The target is an antibiotic biosynthesis monooxygenase from Actinomycetota: MHTVIVTLKAQPGKGQVIVDALAASLPDTRAYAGCKLVETYVDEDDPDTIILWEKWDERASQGTYMAWRGTQTPSPELAGALAAAPTFVHYTLKPGV

The starting binder is a nanobody (VHH): QVQLVESGGGPVEAGGSLRLSCAASGRTSSILDMAWFRQAPGKEREFLSVLMRSVGFISIADSVKGRFTMSRDPAKITVYLQMNGLKPEDTAVYYCAARGYSRIRSNPYGPGGYDWGQGTQVTVSS

Here is the predicted structure of the unmutated complex.
């Protein structure tokens, strides 16, 4: 089981545009081979900061999904609402902590 | 491997414009990021712009924002750098770069993990 945290920074006042765009696209993400969980969180102190908490069966599965996403038509609403490039940080689970 | 071919460089007068092109070939289906960097003599490569294909997002470095625009051909793995209002300080070798999903780094603006073109020279005369 592999964890990815994706951070998306919206332009001022456009956080909800990001959330709405994700609601439209994440069903395809959840259906992709190896995806186990995707949850969207909004920073309570900054509505323009959004994270995705993703679980994949392995890191390579998330990478293959990203390559596939790159061949698809991107959401113009998502792209137009971002203030910065999204970041992808990969984590190791520490059992028993 | 991805192979990248830049074109469109050359001499230009200050205040002029150039449009650089970069065509990718080889294993292009794995490409997630395509970027432009430049390198002036004696300096390190400077980030100019990146296209993140998975989200369709383009970021431009603050130093050239308003003068340079990155775009893509959606039918091809080709990116462009439109350079307007060129200054002698823009004289450099301009590099196209691409990286796939296994090469992504946590810093989306850094040079890590890229395959590089050979570069195209842009020379801006005063």
């Amino acid at each position: 089981m592999h964890t990815v945290i994706v951070t998306l920074k919206a332009q001022p006042g456009k956080g909800q545009v990001i959330v709405d765009a994700l609601a439209a696209s994440l069903p395809d993400t959840r259906a992709y081979a190896g995806c186990k969980l995707v949850e969207t969180y909004v920073d309570e102190d900054d509505p323009d900061t959004i994270i995705l908490w993703e679980k994949w069966d392995e890191r390579a599965s998330q990478g293959t999904y990203m390559a596939w996403r790159g061949t698809q038509t991107p959401s113009p609403e998502l792209a137009g609402a971002l203030a910065a490039a999204p970041t992808f940080v990969h984590y190791t689970l520490k059992p028993g902590v | 491997q991805v192979q990248l071919v830049e074109s469109g460089g050359g001499p230009v007068e200050a205040g002029g414009s150039l449009r650089l092109s970069c065509a990718a070939s080889g294993r292009t289906s794995s490409i997630l990021d395509m970027a432009w960097f430049r390198q002036a003599p004696g300096k390190e490569r400077e980030f100019l712009s990146v296209l993140m294909r998975s989200v369709g997002f383009i970021s431009i470095a603050d130093s050239v924002k308003g003068r340079f625009t990155m775009s893509r051909d959606p039918a091809k793995i080709t990116v462009y750098l439109q350079m307007n209002g060129l200054k002698p300080e823009d004289t450099a070798v301009y590099y196209c770069a691409a990286r796939g999903y296994s090469r992504i780094r946590s810093n989306p603006y850094g040079p890590g993990g890229y395959d590089w073109g050979q570069g195209t020279q842009v020379t801006v005369s005063s």

Residues are numbered sequentially along each chain, without an antibody numbering scheme. All structures and binding effects here are computed, and none has been tested experimentally.

The site includes a helical stretch of the target around M66 to G70, and a loop from L82 to P86 that leads into a strand. The binder meets the helix with L32 in CDR1, R53 and S54 in CDR2, and Y101 in CDR3. Its M52, V55, F57, P108 and Y109 gather around the loop.

A script chooses the edits. Each step modifies the best design so far, called the reference, and is compared with it.

## Step 1: S106Q

The predicted effect of S106Q on target engagement is about neutral. In CDR3, serine only grazes the target's T87, F88 and V89. The longer glutamine rests against V89, apparently to little benefit, and the starting design remains the reference.

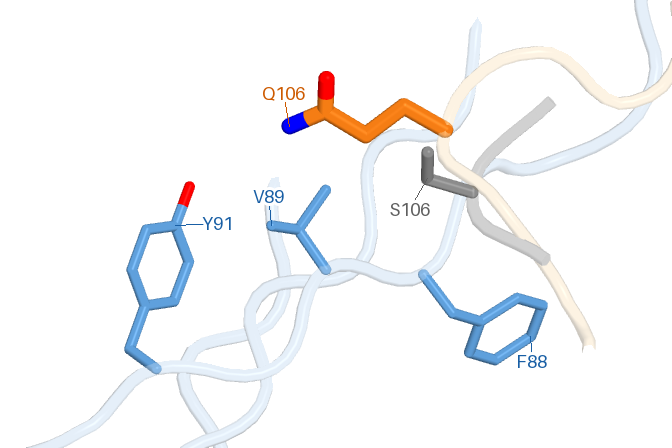
S106Q near target F88, V89 and Y91, with the old side chain in gray, the new one in orange and target residues in blue. Here and below, any dashes link polar atoms that lie close in one sampled model; the text goes by what most predictions agree on, which may be fewer bonds.

## Step 2: S54A

For affinity, S54A is predicted to be beneficial. Both residues sit against the target's M66 and R69, so the contacts alone don't explain the gain. A methyl group may suit this snug spot better than a hydroxyl, which is costly to bury without a partner. A54 joins the reference.

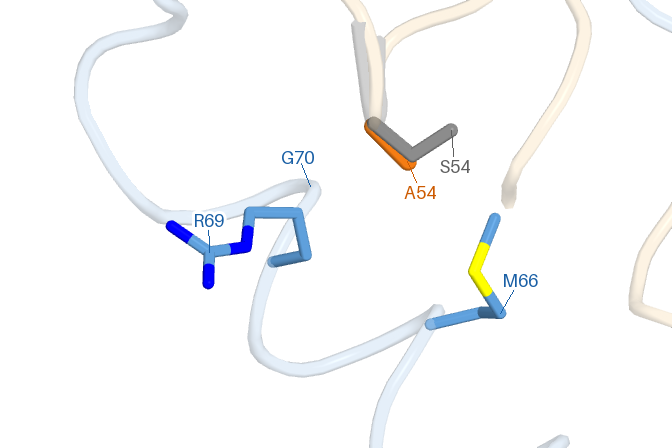
S54A beside target M66, R69 and G70.

## Step 3: S102T + S106Y

With S102T + S106Y, modeled affinity improves on the reference. In CDR3, S102 only brushes target R59, whereas T102 hydrogen-bonds to it through its own backbone. Y106 reaches target F88, plausibly a good aromatic pairing, and binder Y101 gains contact with R59. This step cannot divide the credit, and both edits are carried forward.

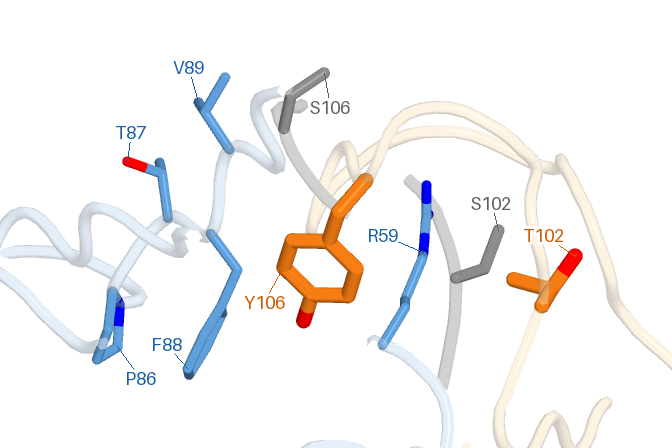
S102T + S106Y with target R59 and P86 to V89.

## Step 4: Y106S

Y106S is predicted to reduce target engagement. Serine loses target F88 and only skims T87 and V89, while binder Y101 loses R59. Since T102 is still present, this isolates a contribution from the tyrosine, which may also help seat the rest of CDR3. Y106 stays.

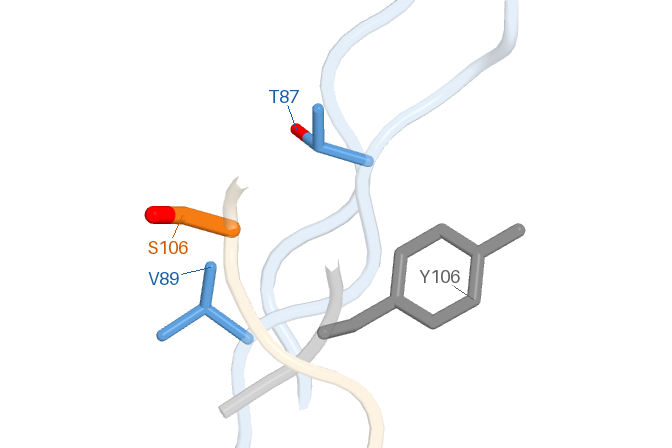
Y106S near target T87 and V89, with the old binder laid onto the new pose.

## Step 5: A54Q + G56M

The expected effect of A54Q + G56M on affinity is strongly detrimental. In the reference, A54 fits against target M66 and R69, and G56 lies lightly by P74 and A79. The variant has no reliable binding pose. Either larger side chain could crowd CDR2, and neither is kept.

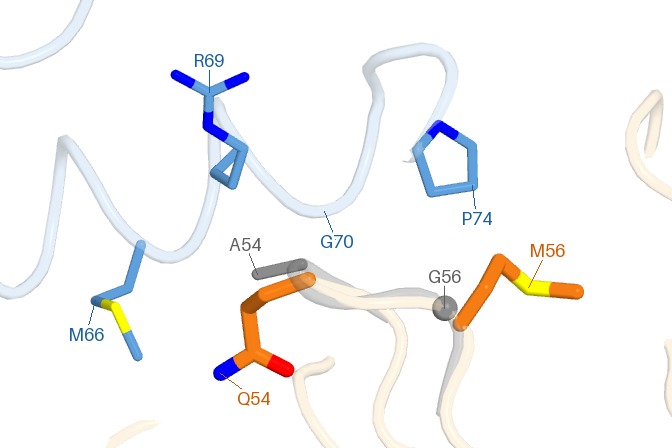
A54Q + G56M with target M66, R69, G70 and P74.

## Step 6: R53K + P108N

R53K + P108N brings a steep decline in predicted affinity, with no confidently placed complex. Binder R53 had touched target G70 and hydrogen-bonded to its backbone, while P108 lay against A85 and T87. Lysine keeps the charge but lacks arginine's flat, multi-donor tip, and asparagine lacks proline's rigid ring. Either change could be responsible, and both are dropped.

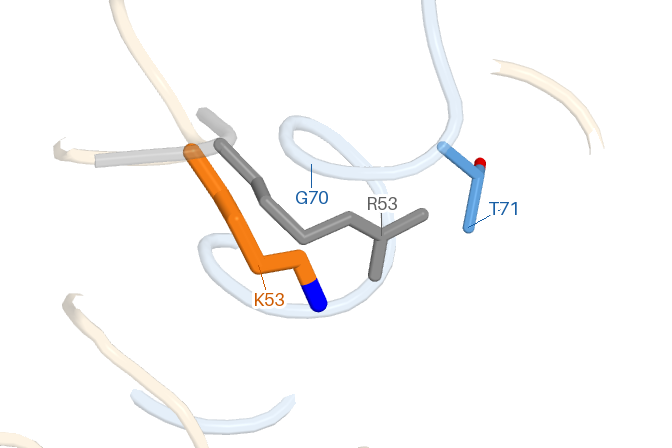
R53K beside target G70 and T71.

## Step 7: Y109L

Modeled target engagement falls with Y109L. The CDR3 tyrosine leans on target A85 and hydrogen-bonds to its backbone. Leucine has no side-chain donor and holds no lasting contact. A close approach of like charges, binder R103 and target R59, also disappears, but any relief seems too small to compensate. Y109 stays.

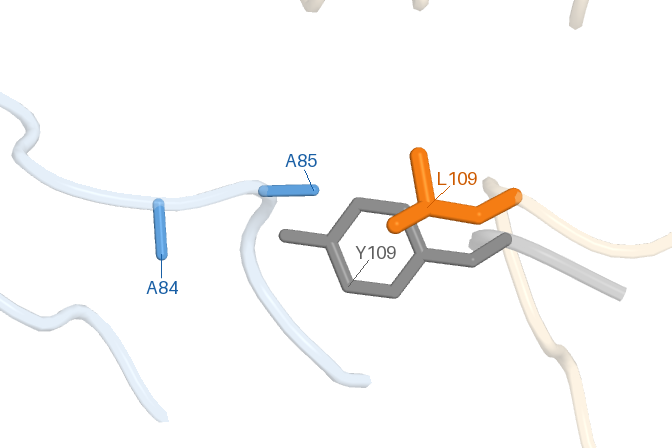
Y109L near target A84 and A85.

## Step 8: P108R + Y109I

P108R + Y109I is predicted to be very damaging to affinity. Neither new residue keeps a steady hold, so the contacts with target A85 and T87 go, including the backbone hydrogen bond. Binder Y101 also loses R59 and Y106 loses F88, suggesting a wider disturbance of CDR3. The pair is discarded.

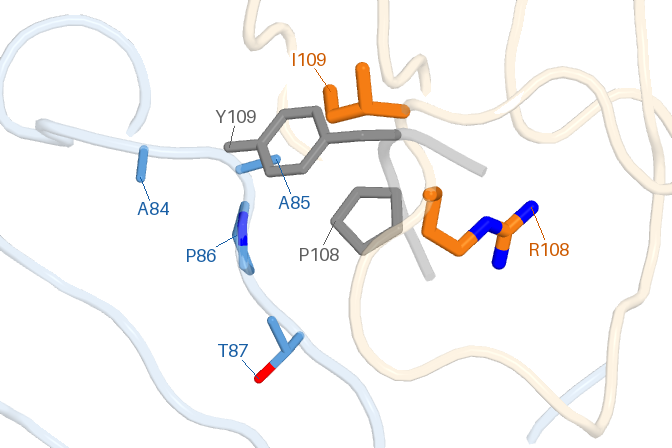
P108R + Y109I with target A84 to T87.

## Step 9: L32F + A54S

With L32F + A54S, computed affinity declines from the reference. In CDR1, phenylalanine keeps target M66 but trades A67 for F88, while S54 keeps R69 and loses M66. Binder M52, V55 and F57 pick up contacts, but Y101, Y106 and Y109 lose their packing against target R59, F88 and A85, respectively.

Serine at 54 already fared worse than alanine, so the loss cannot be pinned on F32. The reference is unchanged.

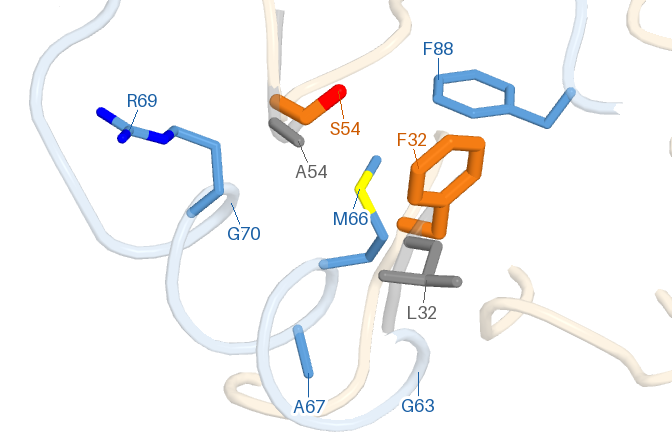
L32F + A54S with target G63, M66, A67, R69, G70 and F88.

## Step 10: F57R

F57R sharply reduces predicted target engagement, leaving no dependable pose. The CDR2 phenylalanine covers target L82, A84 and A85. These nonpolar side chains offer no partner for a charge, which likely explains the poor fit of arginine. F57 stays.

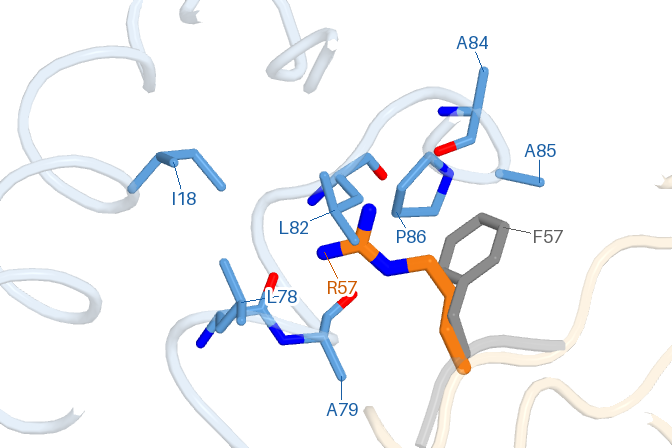
F57R laid onto the earlier design's pose, with target I18, L78, A79, L82 and A84 to P86.

## Step 11: S30K + G56L

The modeled effect of S30K + G56L on affinity is detrimental. In CDR1, lysine only grazes target A67, as serine did. In CDR2, L56 makes firmer contact with target P74 than glycine did. The contacts don't explain the decline, though losing glycine's backbone freedom is one possibility. Neither edit is kept.

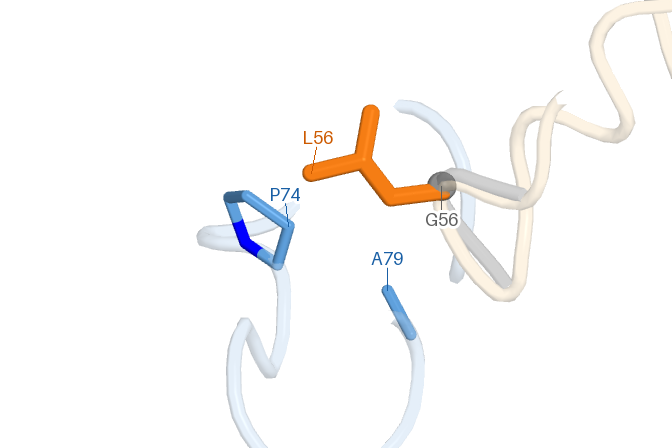
G56L near target P74 and A79.

## Step 12: I104T + Y106T

I104T + Y106T puts predicted affinity far below the reference. Where I104 hardly reached target R59, T104 hydrogen-bonds to it and also forms a backbone-to-backbone bond with target H90. However, T106 has no stable contact to replace tyrosine's with F88, binder Y101 loses R59, and Y109 loses its packing against A85. The new bonds apparently cannot offset the lost aromatic contacts, and the reference stands.

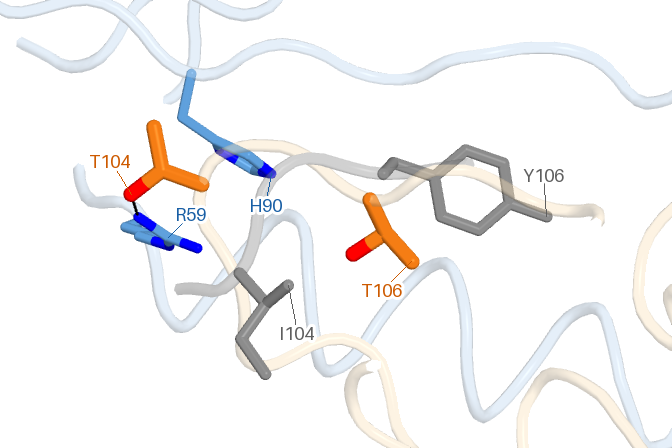
I104T + Y106T with target R59 and H90, the old binder laid onto the new pose.

## Step 13: V55W

V55W is predicted to improve target engagement. In CDR2, valine touches target L78 and P86. Tryptophan keeps these and extends to M66 on the helix and to V6, L8 and F88 on the strands. Its broad ring appears to fill a hydrophobic pocket that valine only begins to enter. W55 is carried forward.

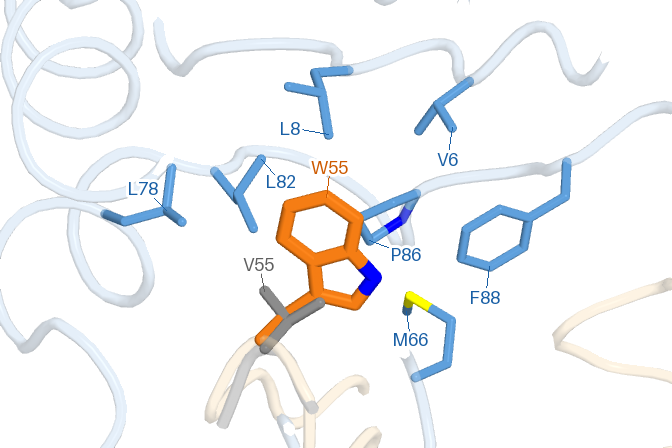
V55W among target V6, L8, M66, L78, L82, P86 and F88.

## Step 14: Y106S

Now tested alongside W55, Y106S is expected to be strongly detrimental to affinity. In this reference, Y106 lies against target T87 and F88, and binder Y101 hydrogen-bonds to R59. Serine barely reaches the strand, and the Y101 bond is lost. The filled pocket does not seem to make Y106 dispensable, so it stays.

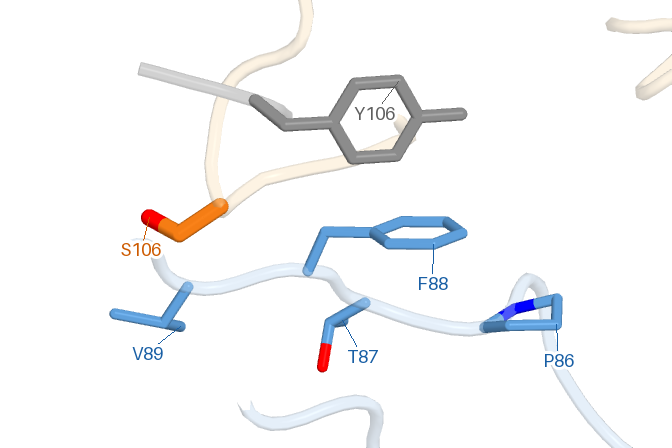
Y106S beside target P86 to V89.

## Step 15: F57I

F57I gives a decline in modeled affinity. Isoleucine keeps target L82 and A85 and exchanges A84 for A79. Nonpolar character seems enough to preserve a pose, but the flat ring probably covers this loop better than a branched chain. F57 is retained.

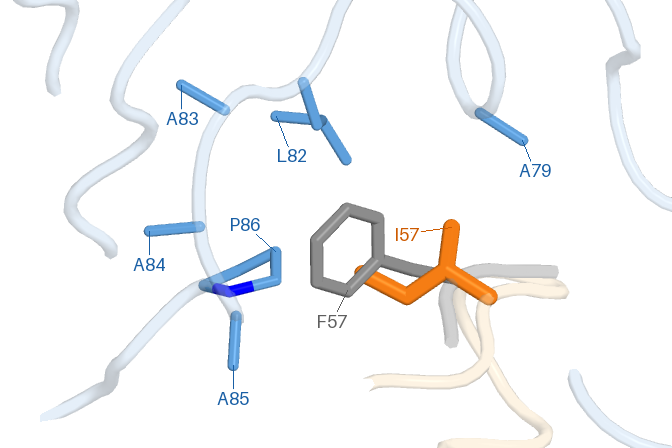
F57I with target A79 and L82 to P86.

## Step 16: F57D

Predicted target engagement drops steeply with F57D, and no convincing pose emerges. Aspartate puts a short, charged group where the ring met target L82, A84 and A85. Together with the arginine result, this suggests that the patch disfavors charge of either sign. The edit is dropped.

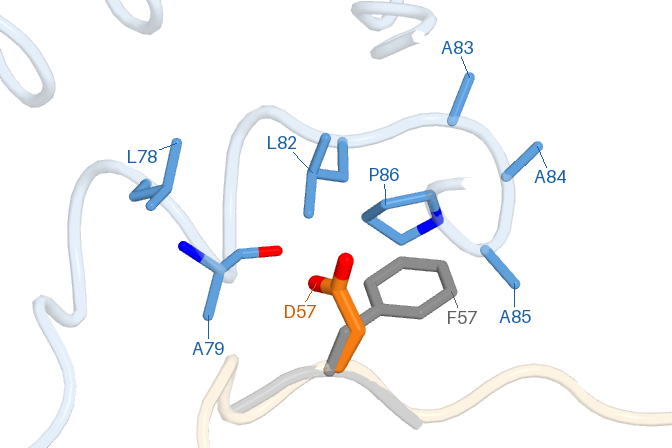
F57D laid onto the earlier design's pose, with target L78, A79 and L82 to P86.

## Step 17: T102E

The computed effect of T102E on affinity is severely detrimental. Glutamate could in principle pair with target R59, yet it makes no persistent contact. The backbone hydrogen bond from position 102 goes, as do binder Y101's bond and packing with R59. Local loop shape may matter more here than complementary charge. T102 stays.

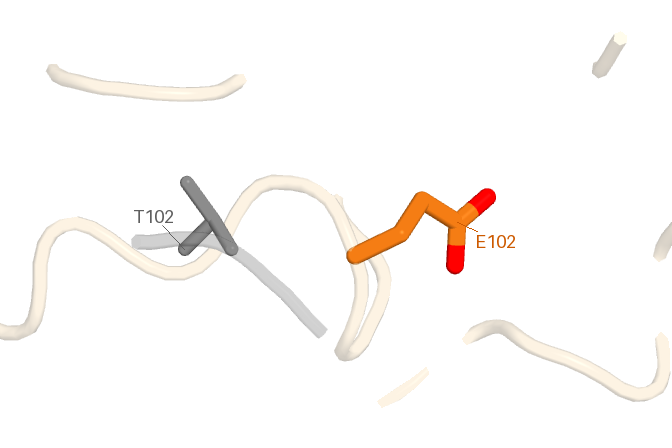
T102E, with no target residue close enough to be drawn.

## Step 18: T102S + Y106S

T102S + Y106S causes a large decline in predicted affinity. The serines only brush target R59 and the T87 to V89 strand. Binder Y101 loses its hold on R59, and L32 loses A67. Y106S alone was already very costly, so threonine's own contribution remains uncertain. The reference is unchanged.

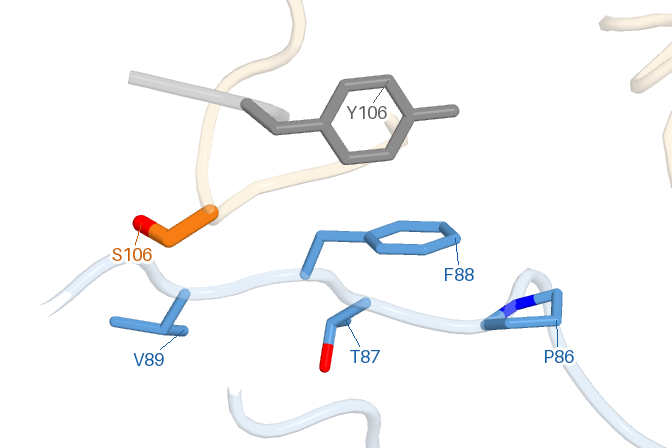
Y106S with target P86 to V89.

## Step 19: Y109D

Y109D greatly reduces modeled target engagement. Aspartate keeps neither the contact with target A85 nor the bond to its backbone. Binder L32 also loses A67, and Y101 loses its hydrogen bond to R59. Like leucine and isoleucine, aspartate lacks tyrosine's reach and hydroxyl, which may be what this position needs. Y109 stays.

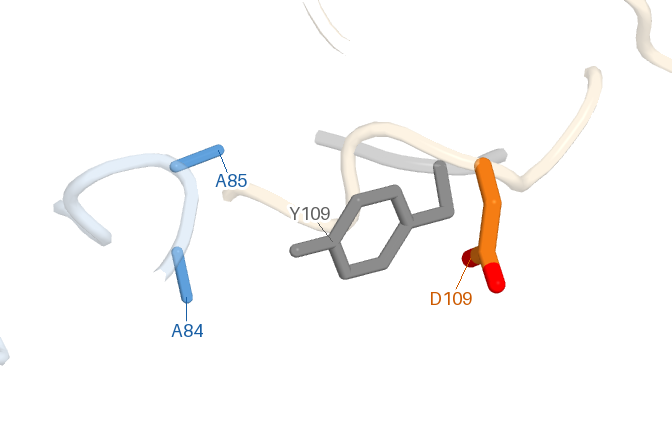
Y109D near target A84 and A85.

## The final design

The best design is the reference from step 13, carrying S54A + V55W + S102T + S106Y. Its interface is modeled with confidence, and it is predicted to bind far better than the start.

Its sequence is: QVQLVESGGGPVEAGGSLRLSCAASGRTSSILDMAWFRQAPGKEREFLSVLMRAWGFISIADSVKGRFTMSRDPAKITVYLQMNGLKPEDTAVYYCAARGYTRIRYNPYGPGGYDWGQGTQVTVSS

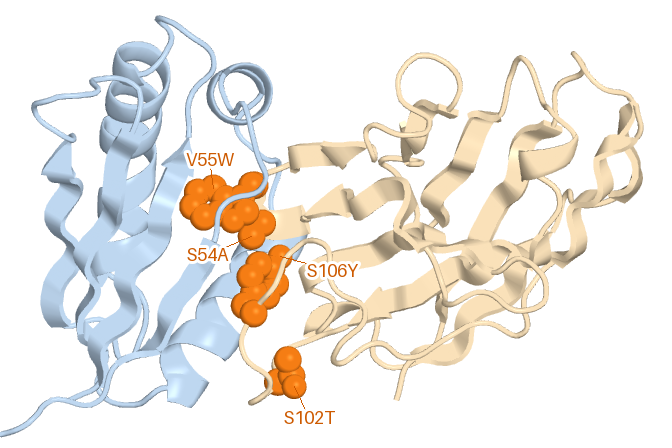
The final complex, with the target in pale blue, the binder in pale orange and side chains that differ from the start as orange spheres.

## What this target wants

In CDR2, the predictions favor a large aromatic at binder position 55, filling the pocket around target V6, L8, M66, L78, P86 and F88. They also favor phenylalanine at 57 over the nonpolar loop, and a small alanine at 54 against the helix.

In CDR3, they favor tyrosine at 106 against target T87 and F88, and at 109 for the backbone of A85. Binder Y101 and the backbone of T102 hold target R59, though Y101 is never varied. L32, R53, G56 and P108 are sensible to keep, with the caveat that they are only changed in pairs of edits.

The predictions argue against charge at 57, glutamate at 102, small polar residues at 106, and aliphatic or acidic replacements at 109. They also disfavor new contacts that come at the expense of those made by the CDR3 tyrosines.